# Minibinder design review: acyl-CoA thioesterase YbgC

The target was acyl-CoA thioesterase YbgC from a BD1-7 clade bacterium.

Target sequence: MVSTPNKTQPLAEFFWRVRAYIEDTDAGGIVYHGNYLNYMERARTESLRALGFDKTYVTGAEILLVVHSLAIDYKQPAVLDDELLVEAHVMGLKRTSITFRQNILRGTELLTEATVKIACINKNTMRPVAMPDELSAALRRWIDVGELAGVAM

Starting binder: GREWTDAEAIAAAKRRFKLPDDTELTIHGREVKPLPGSPDLYSIVYLSYIDRDGKRQRLRLPSLIPAQ

Here is the predicted structure of the unmutated complex.
Amino acid sequence: MVSTPNKTQPLAEFFWRVRAYIEDTDAGGIVYHGNYLNYMERARTESLRALGFDKTYVTGAEILLVVHSLAIDYKQPAVLDDELLVEAHVMGLKRTSITFRQNILRGTELLTEATVKIACINKNTMRPVAMPDELSAALRRWIDVGELAGVAM
Amino acid sequence: GREWTDAEAIAAAKRRFKLPDDTELTIHGREVKPLPGSPDLYSIVYLSYIDRDGKRQRLRLPSLIPAQ
Repeated sequence: MVSTPNKTQPLAEFFWRVRAYIEDTDAGGIVYHGNYLNYMERARTESLRALGFDKTYVTGAEILLVVHSLAIDYKQPAVLDDELLVEAHVMGLKRTSITFRQNILRGTELLTEATVKIACINKNTMRPVAMPDELSAALRRWIDVGELAGVAM
Repeated sequence: GREWTDAEAIAAAKRRFKLPDDTELTIHGREVKPLPGSPDLYSIVYLSYIDRDGKRQRLRLPSLIPAQ
């Protein structure tokens, strides 16, 4: 089976739904802070899949997309059984990195916001490498469409 | 109904974006879209206001719509 990159519609915004389960919580039924990172990673993964860049594509291009750095602000806690929207959008793009802006919402309430820098790494050398042109072009289109739609921030 | 009234959306936007209570928000439209990987939907309310410099600021207020 061959993955066909870039066959889907361009993204303006991307949301992924998660429910906070008991396994995600710590004392008091509050979601443990590390699990917000997992929720955000799922949203990033699924946003790339929606653009046509799933695990098969990444493996075939011999790259890894790894977290280089992140800044996260925990404004209000998520709790057991919350239904959350996890937002991902691309706010910046360089030859070897992607900067995501991500929010986690309960209803319209902002619980967590983050900026996540993803590095593109050659999977054999573990050194930075330029993103494939198809991926870079799709992410640039996402930035452009998102700006026109007002997704910035 | 699961849709927000205009008054509810305006109140939610003021809280979400930390706008002064006296901000005059205008709703320009609403969209309801499918949520990937889920039977749920999400909505986006599009709003704007005129800031203190006289410039129009545009806002997007997303929210989950759980499946029935």

All structures and effects on binding described here came from computational prediction, and none was measured in a laboratory.

## The binder's third strand and N-terminal loop

With p.Ser63Met/p.Pro66Leu present, the binder's hold was predicted to loosen relative to the starting design. On the third strand, Ser63 had only grazed the target's Leu85, Gly107 and Thr108, whereas methionine packed against Thr108. In the following loop, leucine rested on the target's Glu83, which Pro66 had scarcely reached. The closer contacts did not explain the loss, and the pair was dropped.

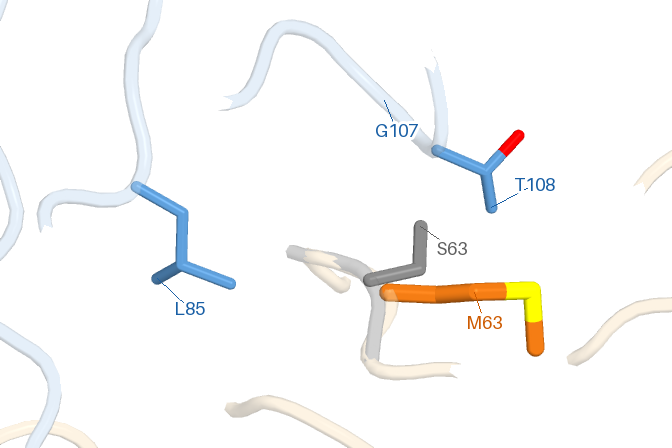
The p.Ser63Met replacement, with the old side chain in gray, the new one in orange and the target's Leu85, Gly107 and Thr108 in blue. Throughout, dashed lines are the polar contacts of just the one model drawn; the text follows the consensus of the predictions, so the two can differ.

The replacement p.Trp4Leu left the modelled hold tighter than that of the starting design. Trp4, in the N-terminal loop, had lain against the target's Thr108, and the smaller leucine only brushed it. A large aromatic ring seemed unnecessary here, although the contacts gave no reason for the gain. This variant became the best design so far.

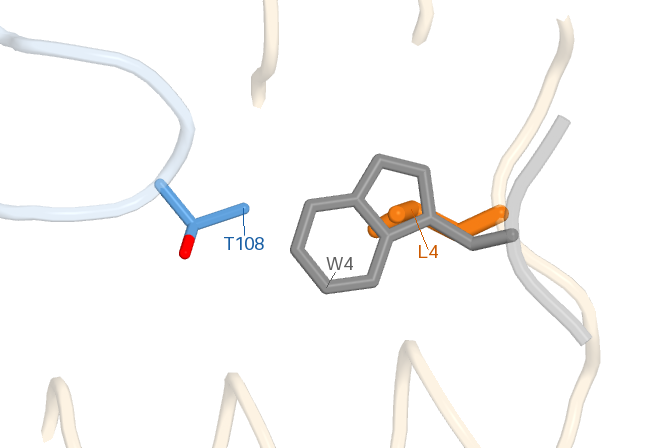
The p.Trp4Leu replacement beside the target's Thr108.

## Around the target's Glu13 and Phe15

Taken alone, the p.Arg60Gln variant was expected to bind less tightly than the best design so far. Arg60, on the third strand, had packed against the target's Gly150 and Val151, while the shorter, neutral glutamine merely skimmed target Leu11 and Glu13. The pose shifted. The binder's Tyr42 gained contact with target Leu85 but lost its hydrogen bond and packing with Glu13, and the binder's Lys33 lost its salt bridge to the same glutamate. Arginine may therefore have steadied its neighbors, and it was retained.

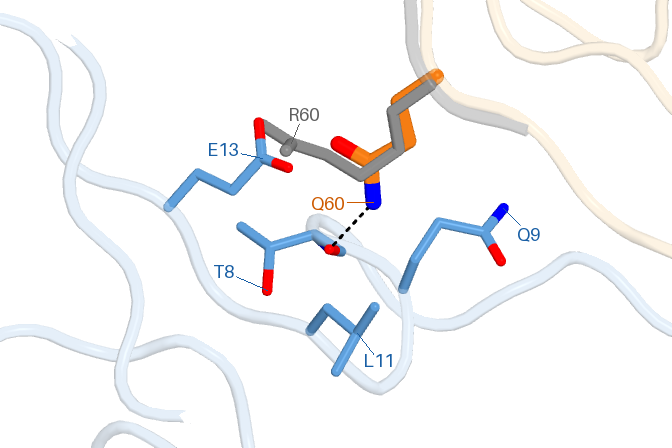
The p.Arg60Gln replacement near the target's Leu11 and Glu13, with the old binder laid onto the new pose.

In the p.Pro36Ser variant, the computed hold was essentially unchanged. Serine sat against the target's Phe14 and Trp16 just as proline had, suggesting that this loop position did not depend on the proline ring. Pro36 stayed.

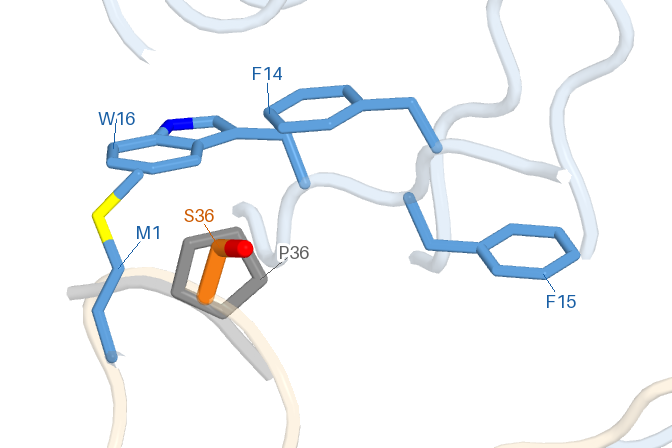
The p.Pro36Ser replacement with the target's Phe14, Phe15 and Trp16.

Carrying p.Pro62Phe, the binder was predicted to bind much like the best design so far. Pro62, on the third strand, had contacted the target's hydrophobic Phe15 and Leu105. Phenylalanine kept Phe15 and traded Leu105 for Glu13, apparently an even exchange, and it was not adopted.

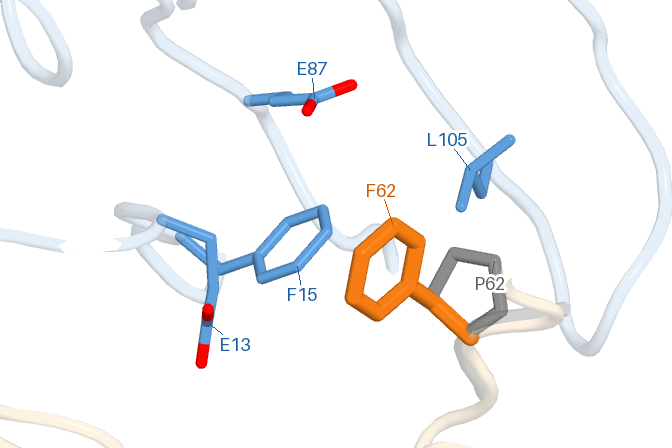
The p.Pro62Phe replacement with the target's Glu13, Phe15, Glu87 and Leu105.

## The binder's helix and its neighboring strands

For predicted binding, p.Arg16Met was strongly detrimental. Arg16, in the binder's helix, had lain against the target's Leu110, whereas methionine settled on target Leu105 and Thr108. The binder's Leu4 moved into contact with Thr108, but its Leu61 lost that residue and its Tyr42 no longer packed on target Glu13. Arginine's long side chain may have helped seat the helix in a way methionine could not, and it was kept.

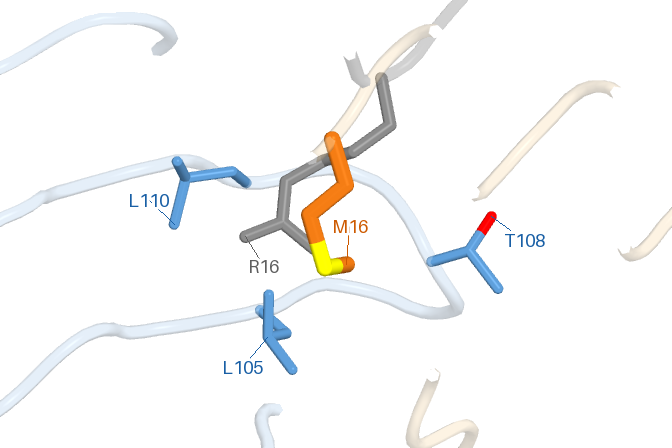
The p.Arg16Met replacement with the target's Leu105, Thr108 and Leu110.

Once p.Arg60Tyr was present, the modelled hold loosened. Tyrosine gave up arginine's contacts with the target's Gly150 and Val151, packing instead on target Leu11 and Glu87 and hydrogen bonding to Glu13 and Glu87. As with glutamine, the pose shifted and the binder's Lys33 and Tyr42 lost their hold on Glu13. The new hydrogen bonds seemed not to make up for that disruption, so Arg60 remained.

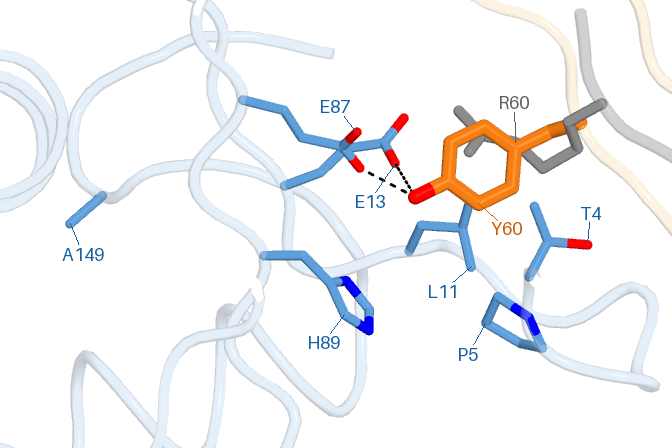
The p.Arg60Tyr replacement with target residues including Leu11, Glu13 and Glu87.

The pair p.Leu35Met/p.Arg60Lys left the predicted hold looser than that of the best design so far. In the loop, Met35 kept leucine's contacts with the target's Phe15, Arg17 and Leu85 and added Trp16. Lys60 formed a salt bridge with target Glu13 but no longer lay on Gly150 and Val151, and the binder's Lys33 and Tyr42 again let go of Glu13. Neither replacement was isolated, but the recurring pattern suggested that positive charge alone was insufficient at position 60. Both were discarded.

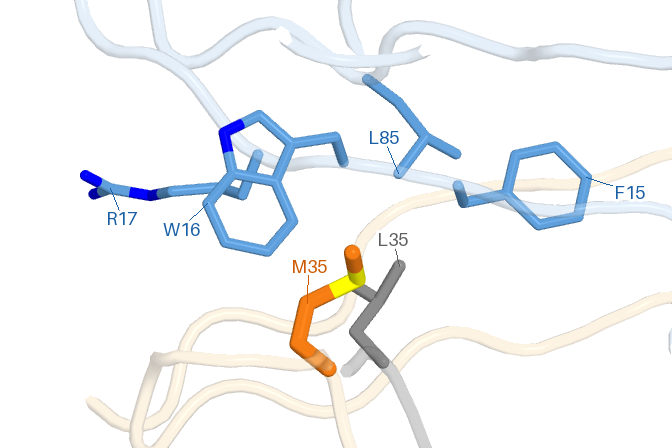
The p.Leu35Met replacement with the target's Phe15, Trp16, Arg17 and Leu85.

Taken alone, p.Ser63Met was expected to bind the target more tightly than the best design so far. Where serine had made only glancing contacts, methionine packed against the target's Gly107 and Thr108, plausibly because its long, flexible side chain could reach that loop. This cast suspicion on p.Pro66Leu in the earlier pairing, although that variant had also still carried Trp4. Met63 joined Leu4 in the best design so far.

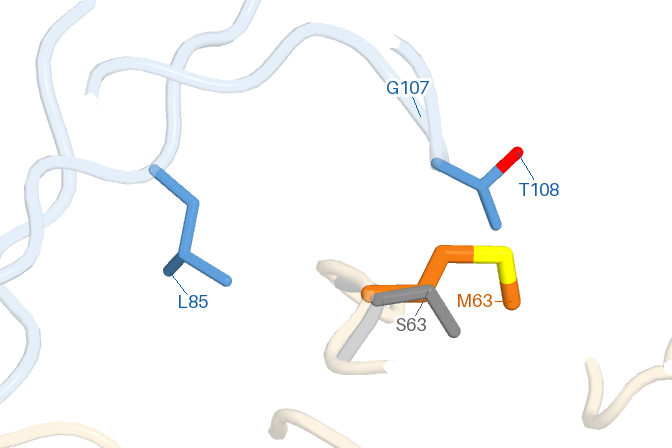
The p.Ser63Met replacement with the target's Leu85, Gly107 and Thr108.

In the p.Arg15Phe/p.Arg60Phe variant, the computed hold was far weaker. The helix residue Arg15 had only brushed the target's Thr108, but in the Met63 design Arg60 formed salt bridges with target Glu13 and Glu87 and packed on Gly150 and Val151. The variant could not be placed reliably on the target, so its contacts were unknown. Phenylalanine cannot form salt bridges, but the loss could not be assigned to either replacement, and both were dropped.

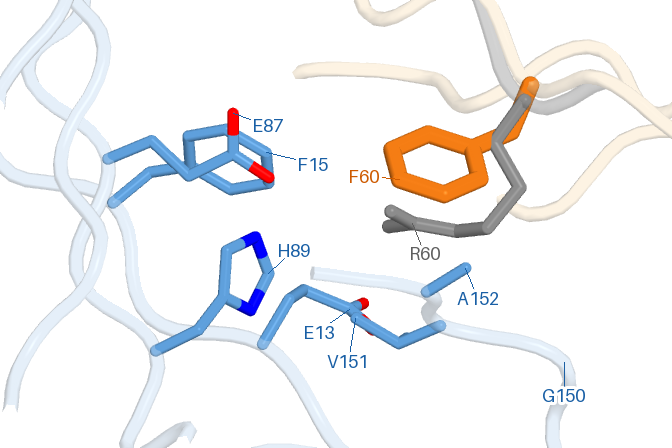
The p.Arg60Phe replacement near the target's Glu13, Glu87, Gly150 and Val151, with the variant laid onto the earlier design's pose.

Carrying p.Arg60Ser, the binder was predicted to bind worse than the best design so far. The short serine lost arginine's salt bridges and packing and hardly reached the target's Glu13. The binder's Ile44 gained contact with target Phe15, and its Glu31 no longer sat close to the like charge of Glu13. However, the Lys33 salt bridge and Tyr42 hydrogen bond disappeared once more. Arginine, which seemed to supply both the reach and the charge for this site, was kept.

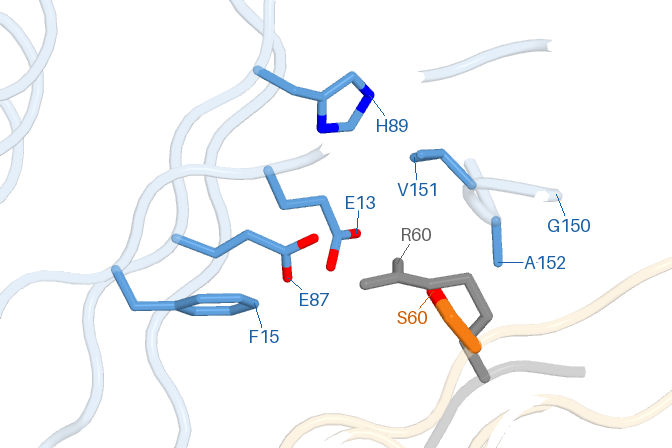
The p.Arg60Ser replacement with the target's Glu13, Glu87, Gly150 and Val151.

For modelled binding, p.Pro62Met was severely detrimental. Methionine kept proline's contact with the target's Phe15 but lost Leu105 and, unlike phenylalanine, gained nothing in return. A rigid ring may suit this spot better than a flexible chain, although the contacts hardly accounted for so large a drop. Pro62 stayed.

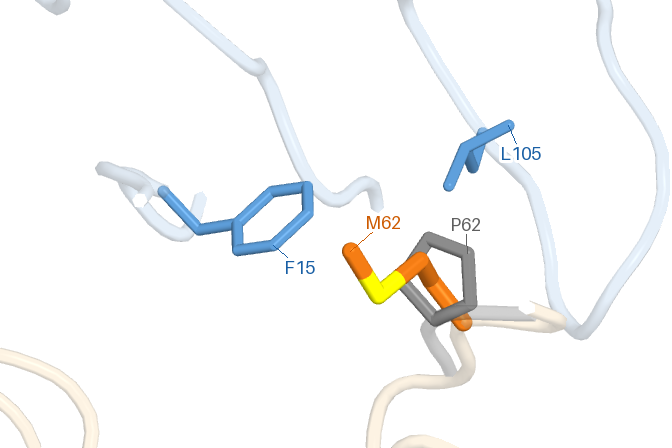
The p.Pro62Met replacement with the target's Phe15 and Leu105.

## The margins of the binder's sheet

With p.Glu31Thr/p.Asp40Gly in place, the hold was predicted to tighten. Glu31, on the first strand, had sat near the target's similarly charged Glu13, and the loop residue Asp40 had formed a salt bridge with target Arg17. Neither new residue made a lasting contact. The binder's Pro36 and Ile44 gained packing on target Phe15, while its Leu35 lost Phe15 and Leu85. Relief of charge repulsion may have outweighed the lost salt bridge, but neither replacement was tested separately. Both were carried forward.

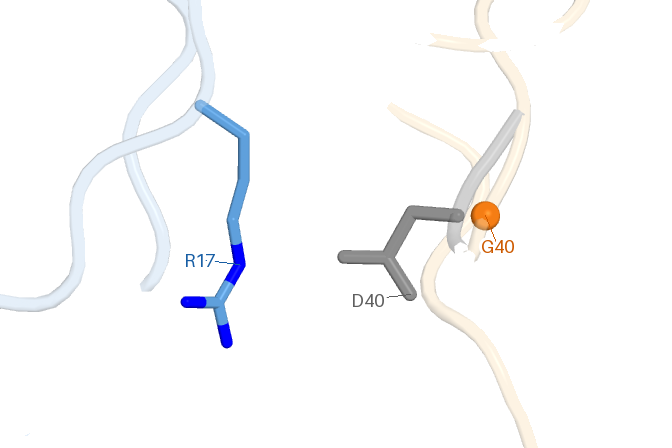
The p.Asp40Gly replacement beside the target's Arg17.

The pair p.Leu4Glu/p.Pro66Ala left the computed hold much looser than that of the best design so far. Leu4 had grazed the target's Thr108, and Pro66 by then rested on target Glu83. Neither new loop residue kept a steady contact, and the binder's Leu64 also lost its contact with target Arg17. Removing proline may have freed the end of the third strand, though Glu4 could equally have contributed. The pair was dropped.

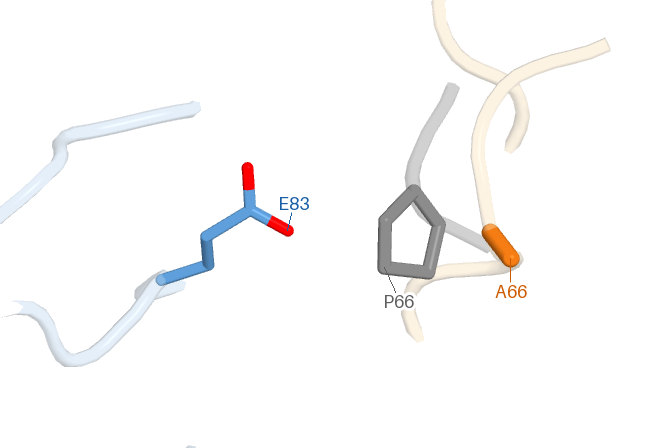
The p.Pro66Ala replacement beside the target's Glu83.

On its own, p.Met63Ile was expected to bind less tightly than the best design so far. Isoleucine lay against the target's Gly107 and Thr108 just as methionine had, so the contacts did not explain the difference. Its shorter, branched side chain may have fitted the loop less well, and Met63 was retained.

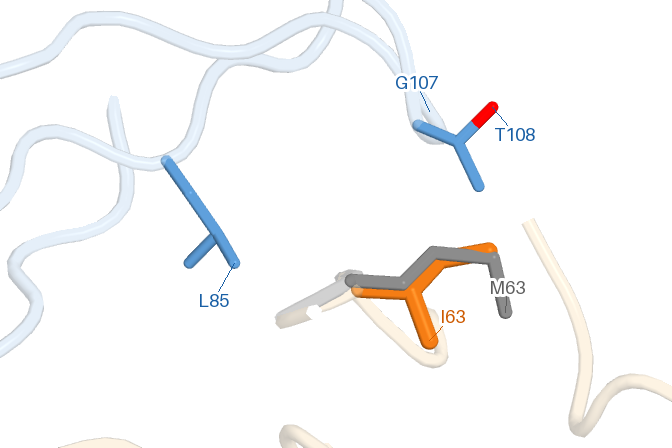
The p.Met63Ile replacement with the target's Leu85, Gly107 and Thr108.

In the p.Leu41Arg variant, the predicted hold was about the same. Neither residue at this second-strand position made a persistent contact with the target, which probably explained why the added charge mattered little. Leu41 stayed.

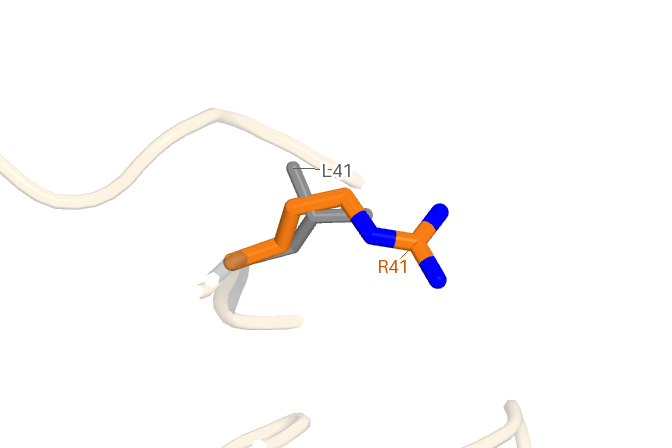
The p.Leu41Arg replacement, with no target residue close enough to be drawn.

## What the target wanted from a binder

The best design overall carried p.Trp4Leu/p.Glu31Thr/p.Asp40Gly/p.Ser63Met. It was predicted to bind far better than the starting design, with a confidently modelled interface.

Final binder: GRELTDAEAIAAAKRRFKLPDDTELTIHGRTVKPLPGSPGLYSIVYLSYIDRDGKRQRLRLPMLIPAQ

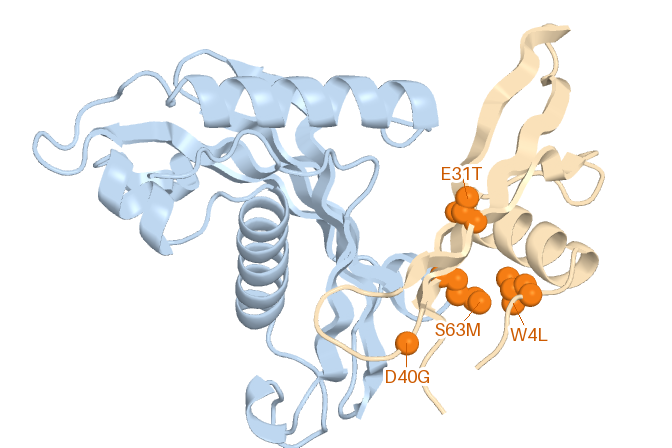
The final complex, with the target in pale blue, the binder in pale orange and the side chains that differ from the start as orange spheres.

The predictions favored a binder that met the target's acidic residues with basic or hydrogen-bonding side chains. In the final model, the binder's Lys33 and Tyr42 held target Glu13, while Arg60 paired with Glu87 and lay on Gly150 and Val151. Every variant lacking Arg60 fared worse, and an acidic residue at position 31 was probably best avoided.

The models also favored nonpolar cover for the target's Phe15, Leu85 and Leu105, shared among the binder's Pro36, Tyr42, Ile44, Pro62 and Leu64. Position 36 tolerated serine, and position 62 tolerated phenylalanine but not methionine. Against the target's Gly107 and Thr108, methionine at position 63 was preferred to serine or isoleucine. Leucine outperformed tryptophan at position 4, and Arg16 was worth preserving against target Leu110. Pro66 looked safer left alone, though it was only ever changed in pairs. Added contacts were no guarantee of better predicted binding, particularly when the interactions around the target's Glu13 were lost.